Scientist: How does a small helical binder grip a surface where prolines and aromatic rings lie among acidic side chains and exposed backbone? That is the problem on this VapC family toxin, from a type II toxin-antitoxin system of Haladaptatus.

The target sequence: MSEQPQPLFIDTGAFFAWVNTRAGRHETAQSVFDALRCEAIPYQPLFTSRYVLSELVTLTSRKVNHKITADALQTIRRSESFNILPVGEGVFAAACDEFERYDDQQISFIDHTSTVLAHEYDIEHIFTFDRGFTTLGLTCGPADIHFSE

The starting 79-residue minibinder: DILDRIVKKAFNKGLKSKNPRLKKYFNMVYPYFVVLRRYKRRGMSDKEIEKEFADSKEEIKFILRQVADEIPEIRLFLN

Computed backbone of the complex, before any changes:
Amino acid sequence: MSEQPQPLFIDTGAFFAWVNTRAGRHETAQSVFDALRCEAIPYQPLFTSRYVLSELVTLTSRKVNHKITADALQTIRRSESFNILPVGEGVFAAACDEFERYDDQQISFIDHTSTVLAHEYDIEHIFTFDRGFTTLGLTCGPADIHFSE
Amino acid sequence: DILDRIVKKAFNKGLKSKNPRLKKYFNMVYPYFVVLRRYKRRGMSDKEIEKEFADSKEEIKFILRQVADEIPEIRLFLN
């Protein structure tokens, strides 16, 4: 019995593993993104945020190179599958409050923006390799999908 | 209510549409109305909600116009 599809938020780490062929999780990320594109797993629509994109560009520029970064940015921005959510003043303010309330050095400000945004948009699942999102109330479903090698 | 109906229609049309441009528009309409519904239930005023979407206002209006024929209830929010 097929599940009703549900929205999915995609985190920086998932995108990074996808575009960086040397990432330890590259093959897993590639398999998940292929499954998302083919609608083989029940996640639709696909969302991310401008803050995630900004973080991805910064990270990929430093860890890989400009060419890969520009190609990744163009692919994500022009995709009909990825919906890039704005981070409005209310989401930003709530993320500031959460960041100040949590003394956990493992939870970045951008992770808080992603979590606040996901909750505001009723998105319960996130594709990430960072289990810290579970502490923030999101389910890391796609990262747990086992694919044949 | 009317927002619940719009949210459900936008989600389902986003799943089922075979027109890539319309599918993209439905997938953008869906989250906008989810958040709008949440803000109204939270008791936010129309002015406060307008400020939250100020940077996206024209883009949102454009998208709503593209799908209003498919989801007529949306016209109540095009003013």

Colleague: It has to cover the nonpolar patches while giving the polar groups partners, and it does so mostly with helix 2. All structures and outcomes here are computed, with effects judged by comparing modelled interfaces, not by measurement. Each variant is compared with its parent, the best design up to that point.

Scientist: What do V35L and S56V do to the binder?

Colleague: Predicted affinity rises, and this becomes the parent. In helix 2, L35 lies against target E120 and Y121, as valine did, while loop residue 56 gives up a marginal touch on target P86. Binder Y30 also gains contact with target F47. Leucine may fit better, but neither mutation is tested alone.

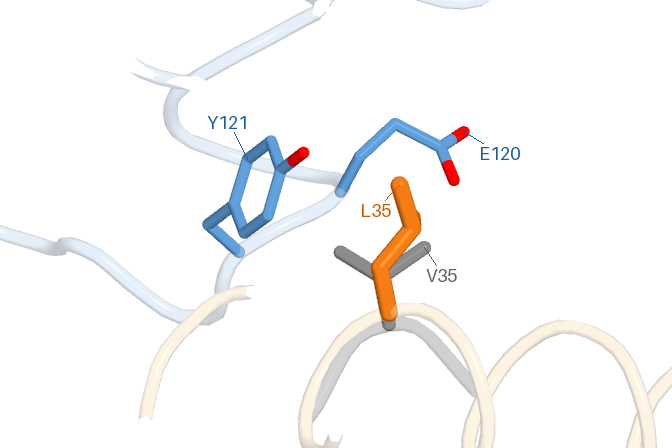
V35L beside target E120 and Y121, with the old side chain gray, the new one orange and target residues blue. Each close-up shows one of several predicted models, with close polar atoms joined by dashes; some don't hold up in repeat predictions, and the text doesn't count them.

Scientist: And E52Q with F53Y, in helix 3?

Colleague: The pair is predicted to be severely damaging, so the parent stays. E52 hydrogen-bonded to the backbone of target E89, while F53 had no steady target contact. The variant cannot be placed reliably, leaving its contacts and the cause uncertain.

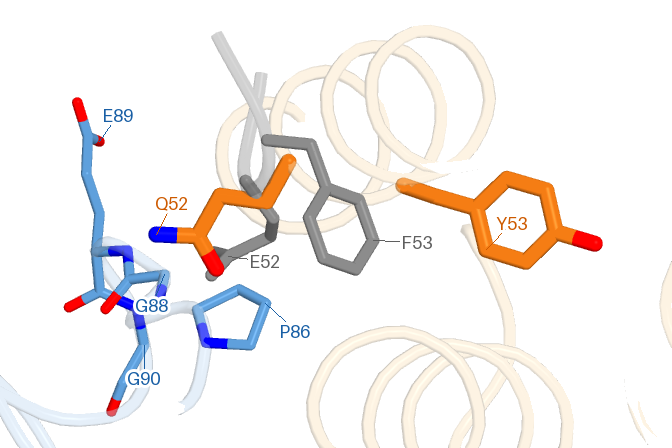
E52Q and F53Y overlaid on the parent's pose, near target P86, G88, E89 and G90.

Scientist: What about F11R and N27Y?

Colleague: They underperform in silico and are dropped. F11, in helix 1, covered target P7 and P45, whereas arginine hydrogen-bonds to the backbone of target P5. Y27, in helix 2, keeps asparagine's contact with P45 and adds packing and a hydrogen bond with target Q44. Binder Y30 shifts from P7 to P45. Uncovering P7 may outweigh the new bonds.

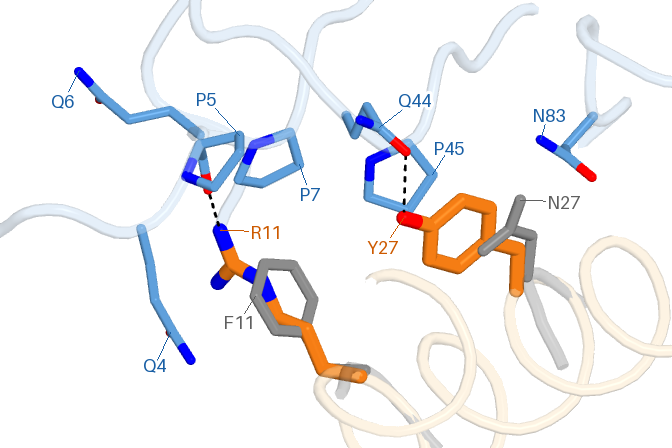
F11R and N27Y near target P5, P7, Q44 and P45.

Scientist: V34T together with K51Y?

Colleague: Predicted affinity falls, and neither is kept. In helix 2, threonine meets target Y121 and D122 just as valine did, and Y51 in helix 3 only grazes target E89. A hydroxyl may be unwelcome against the Y121 ring, though either mutation could be responsible.

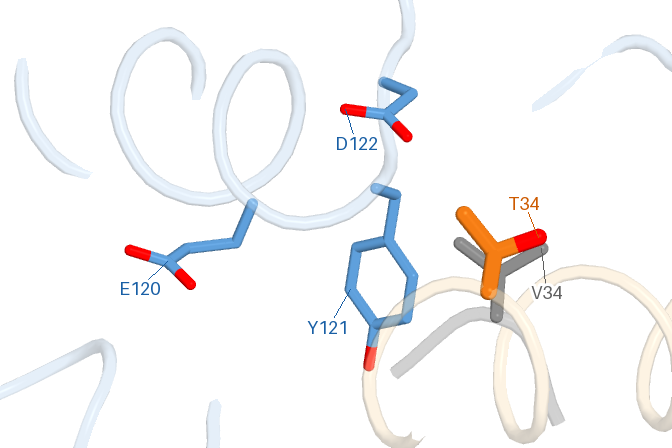
V34T beside target E120, Y121 and D122.

Scientist: How do K24V and E52S fare?

Colleague: They are predicted to diminish binding sharply and are discarded. Valine still touches target E80 but cannot make lysine's hydrogen bonds to the backbone of target S79 and F82. S52 bonds to target E89 through its own backbone. Elsewhere, binder Y30 leaves F47 and binder R37 loses its salt bridge to D122, although binder E59 gains one with target R50. Losing the lysine anchor plausibly loosens helix 2.

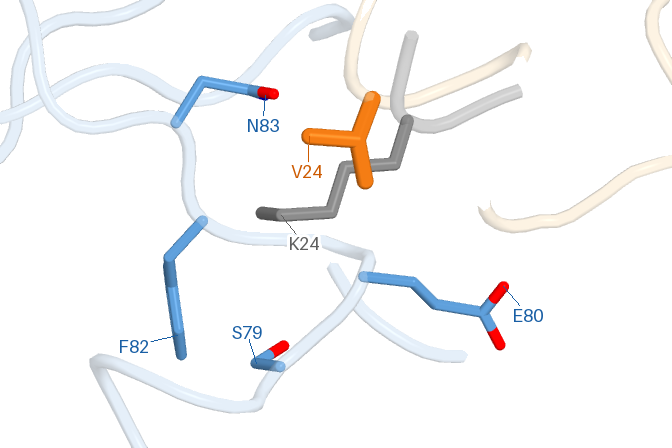
K24V near target S79, E80, F82 and N83.

Scientist: Take L35I with R38M, both in helix 2.

Colleague: That variant underperforms badly in silico, with no trustworthy pose, and the parent stands. L35 rested on target E120 and Y121. R38 hydrogen-bonded to target H119 and the backbone of H119 and E120, and formed a salt bridge with D122. Methionine can do none of that polar work, making it the likelier culprit, though isoleucine's branching could also matter.

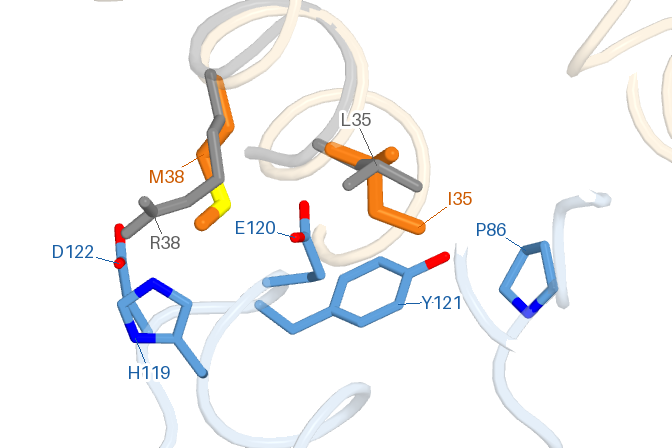
R38M and L35I overlaid on the parent's pose, near target H119, E120, Y121 and D122.

Scientist: And L22K plus N27F, in the same helix?

Colleague: Together they are predicted to boost binding, giving a new parent. Residue 22 has no steady target contact before or after. N27 touched target P45, and phenylalanine spreads over both Q44 and P45. An aromatic face suits a proline ring, so F27 probably contributes. Tyrosine covered the same residues, which suggests F11R was the trouble in that earlier pair.

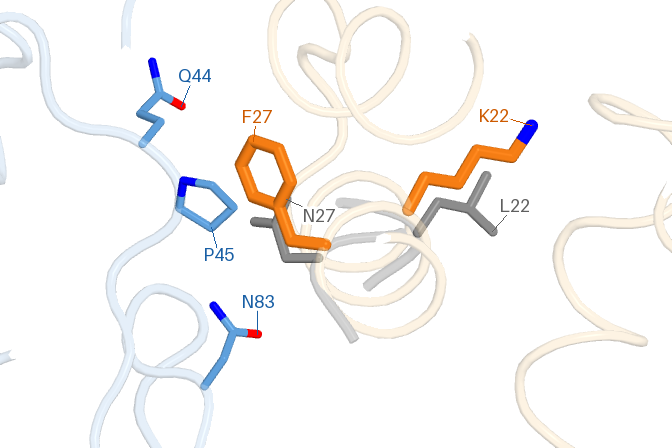
N27F and L22K, with target Q44, P45 and N83.

Scientist: What does K23F do by itself?

Colleague: Predicted affinity falls steeply, so lysine stays. In this parent, K23 reaches from helix 2 to form a salt bridge with target E39 and a hydrogen bond with Q44. Phenylalanine can make neither, which probably explains why no convincing pose emerges.

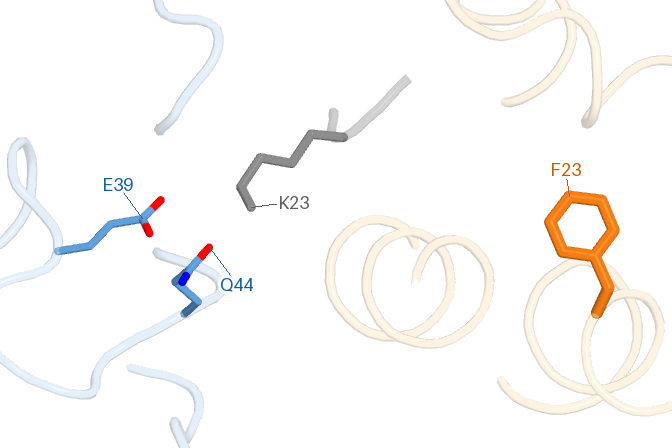
K23F overlaid on the parent's pose, near target E39 and Q44.

Scientist: F11M and L15F, in helix 1?

Colleague: They are predicted to be strongly damaging and are left behind. M11 keeps target P45 but loses P7, and F15 keeps target P5 but loses Q44. Both remain hydrophobic, so shape seems to matter in covering this patch.

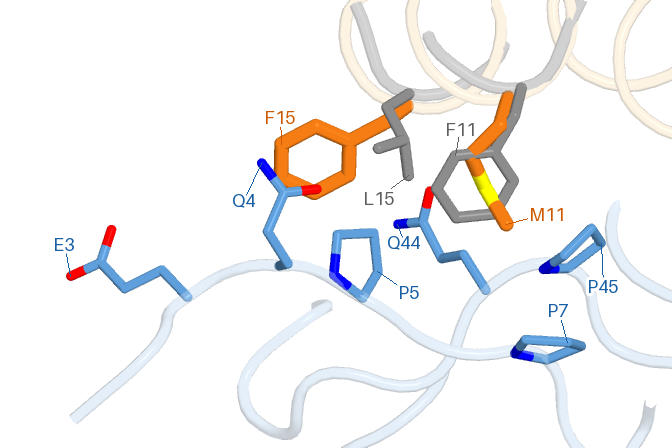
F11M and L15F near target P5, P7, Q44 and P45.

Scientist: What about K51Q?

Colleague: It is predicted to be tolerated, without displacing the parent. Neither side chain at this helix 3 position holds a target contact, so the charge appears dispensable.

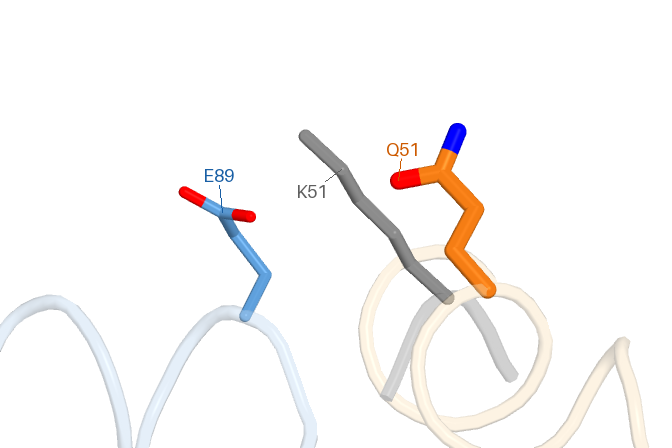
K51Q near target E89.

Scientist: And K24A with P31M?

Colleague: Predicted affinity drops a long way, and both are rejected. Alanine barely reaches target E80 and loses lysine's hydrogen bonds to target N83 and the F82 backbone. M31, midway along helix 2, keeps proline's contacts with target F47 and Y121 and adds N83. Both variants lacking K24 fare poorly, which points to the lysine, though methionine may also crowd the site.

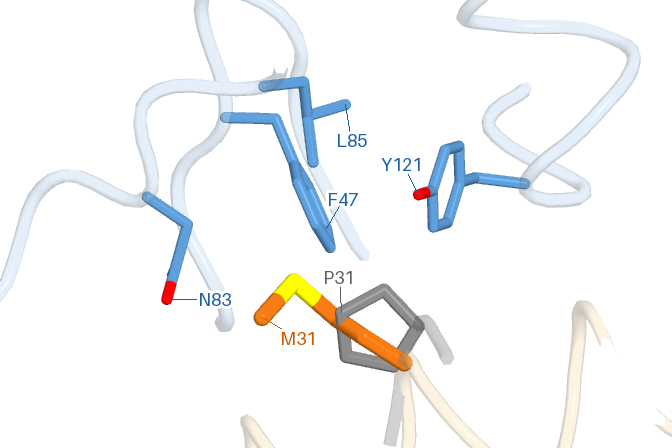
P31M among target F47, N83, L85 and Y121.

Scientist: How does R37M compare?

Colleague: It underperforms in silico, so arginine remains. The salt bridge from helix 2 to target D122 disappears, and methionine finds no replacement contact. That acid seems to want a positive partner here.

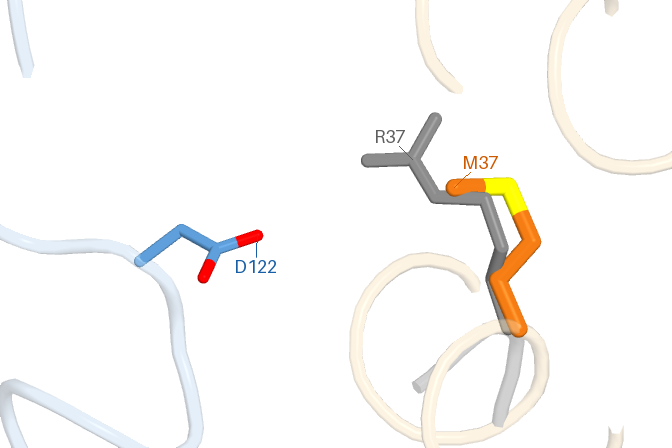
R37M near target D122.

Scientist: And V34M?

Colleague: It is predicted to diminish binding and is set aside. Methionine still touches target D122 but loses valine's packing against Y121, and binder R37 loses its salt bridge to D122. The longer chain apparently fits poorly and disturbs its neighbour.

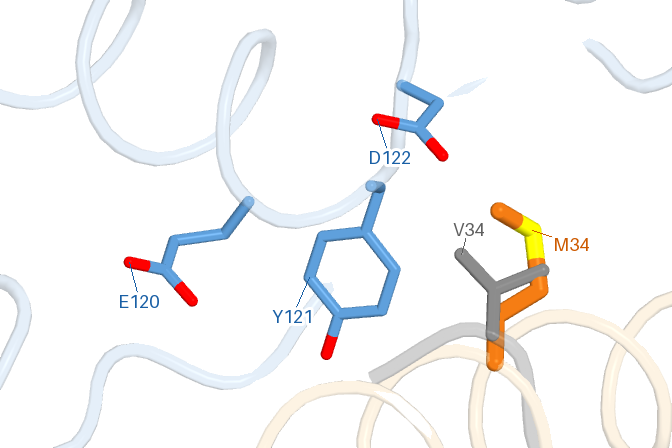
V34M beside target E120, Y121 and D122.

Scientist: What happens with P31A?

Colleague: It outperforms the parent in silico and takes its place. Alanine touches target F47 and Y121, as proline did, so the contacts don't explain the gain. Restoring a backbone NH may steady helix 2 while keeping the side chain small.

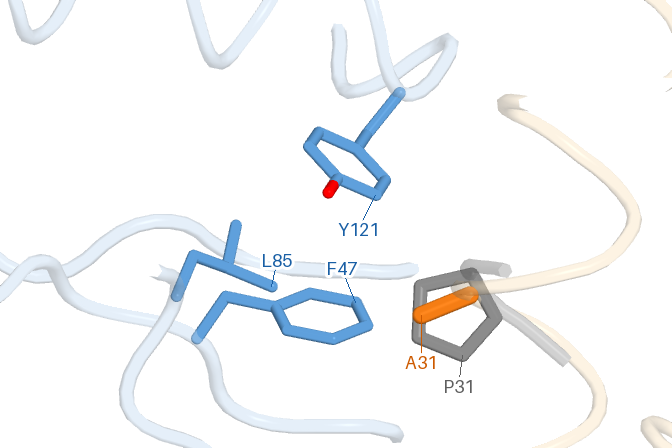
P31A against target F47, L85 and Y121.

Scientist: K23L combined with A31K?

Colleague: The combination is predicted to be very damaging, yields no dependable pose and is not kept. Leucine cannot reproduce K23's bonds to target E39 and Q44, and lysine puts a long, charged chain where alanine met target F47 and Y121. Either could be enough.

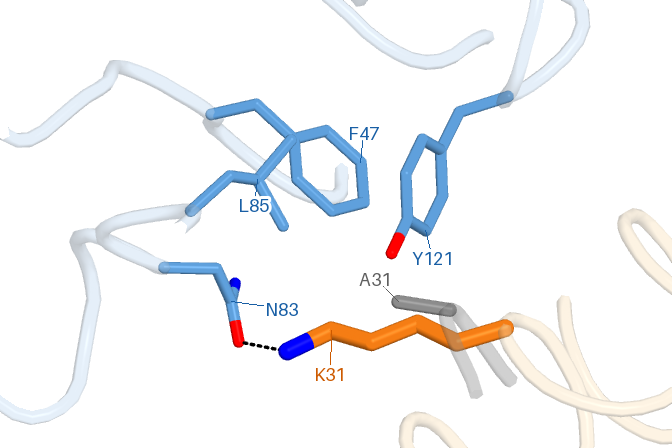
A31K among target F47, N83, L85 and Y121.

Scientist: What about N19D and Q66N?

Colleague: Predicted affinity is essentially unchanged, as is the parent. Residue 19, in a loop, and residue 66, in helix 4, make no steady target contact in either form. Binder M28 picks up target N83, without evident benefit.

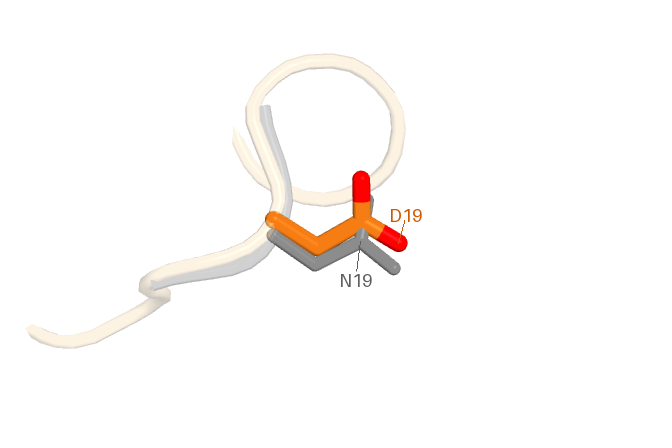
N19D, with no target residue close enough to draw.

Scientist: And K8S?

Colleague: It is predicted to be neutral and isn't carried forward. Neither lysine nor serine engages the target from this spot in helix 1.

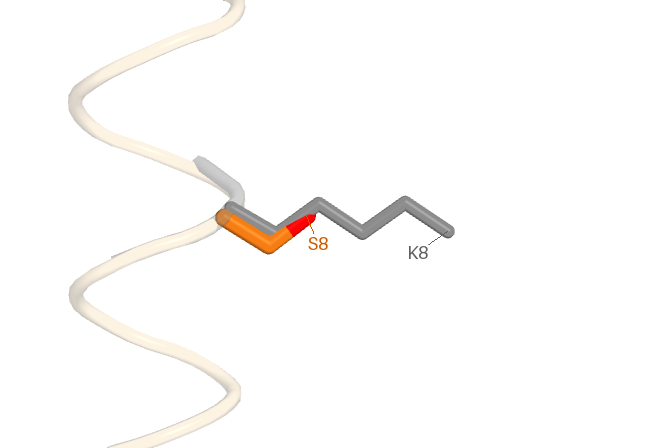
K8S, with no target residue close enough to draw.

Scientist: N19D with I74A?

Colleague: They perform about level with the parent in silico, so it stays. Neither the loop position nor residue 74, in helix 5, holds a target contact before or after. Binder E52 comes near the like charge of target E89, at no apparent cost.

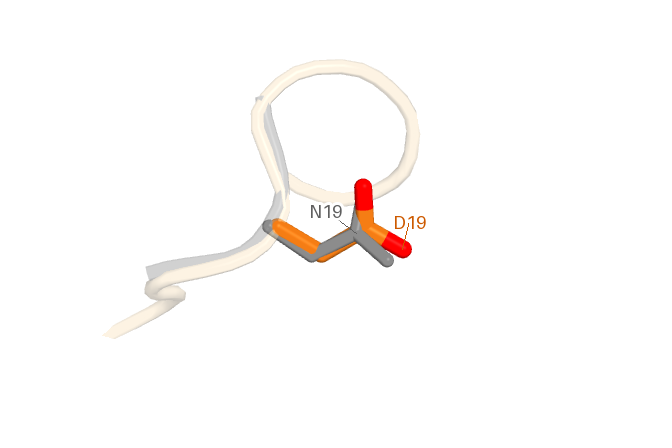
N19D, again with no target residue in drawing range.

Scientist: Which design comes out best overall?

Colleague: The one carrying L22K, N27F, P31A, V35L and S56V. It far outperforms the start in silico, with a confidently modelled interface.

Its sequence: DILDRIVKKAFNKGLKSKNPRKKKYFFMVYAYFVLLRRYKRRGMSDKEIEKEFADVKEEIKFILRQVADEIPEIRLFLN

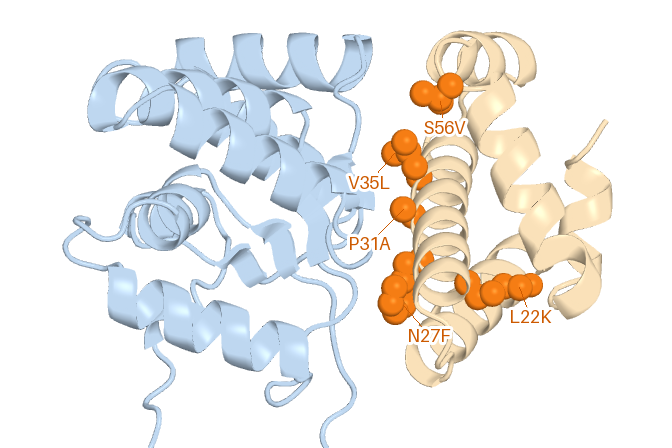
The final complex, with the target pale blue, the binder pale orange and side chains that differ from the start as orange spheres.

Scientist: So what does this target want from a binder?

Colleague: The predictions favor a nonpolar centre with positive charges at both ends. On the binder, F11, L15, F27 and Y30 cover the target's patch of P5, P7, Q44 and P45. A small alanine at 31 meets target F47 and Y121, with V34 and L35 also against Y121. At one end, binder K23 pairs with target E39, and K24 bonds to the backbone of S79 and F82. At the other, binder R37 and R38 engage target D122, and R42 engages E120.

The predictions argue against making K23, K24, R37 or R38 nonpolar and against lengthening residue 34. With less certainty, since those mutations come in pairs, they also disfavor long side chains at 31, reshaping 11 and 15, and altering 52 and 53. Positions 8, 19, 51, 66 and 74 accept changes with little predicted effect, K51Y being an unresolved case.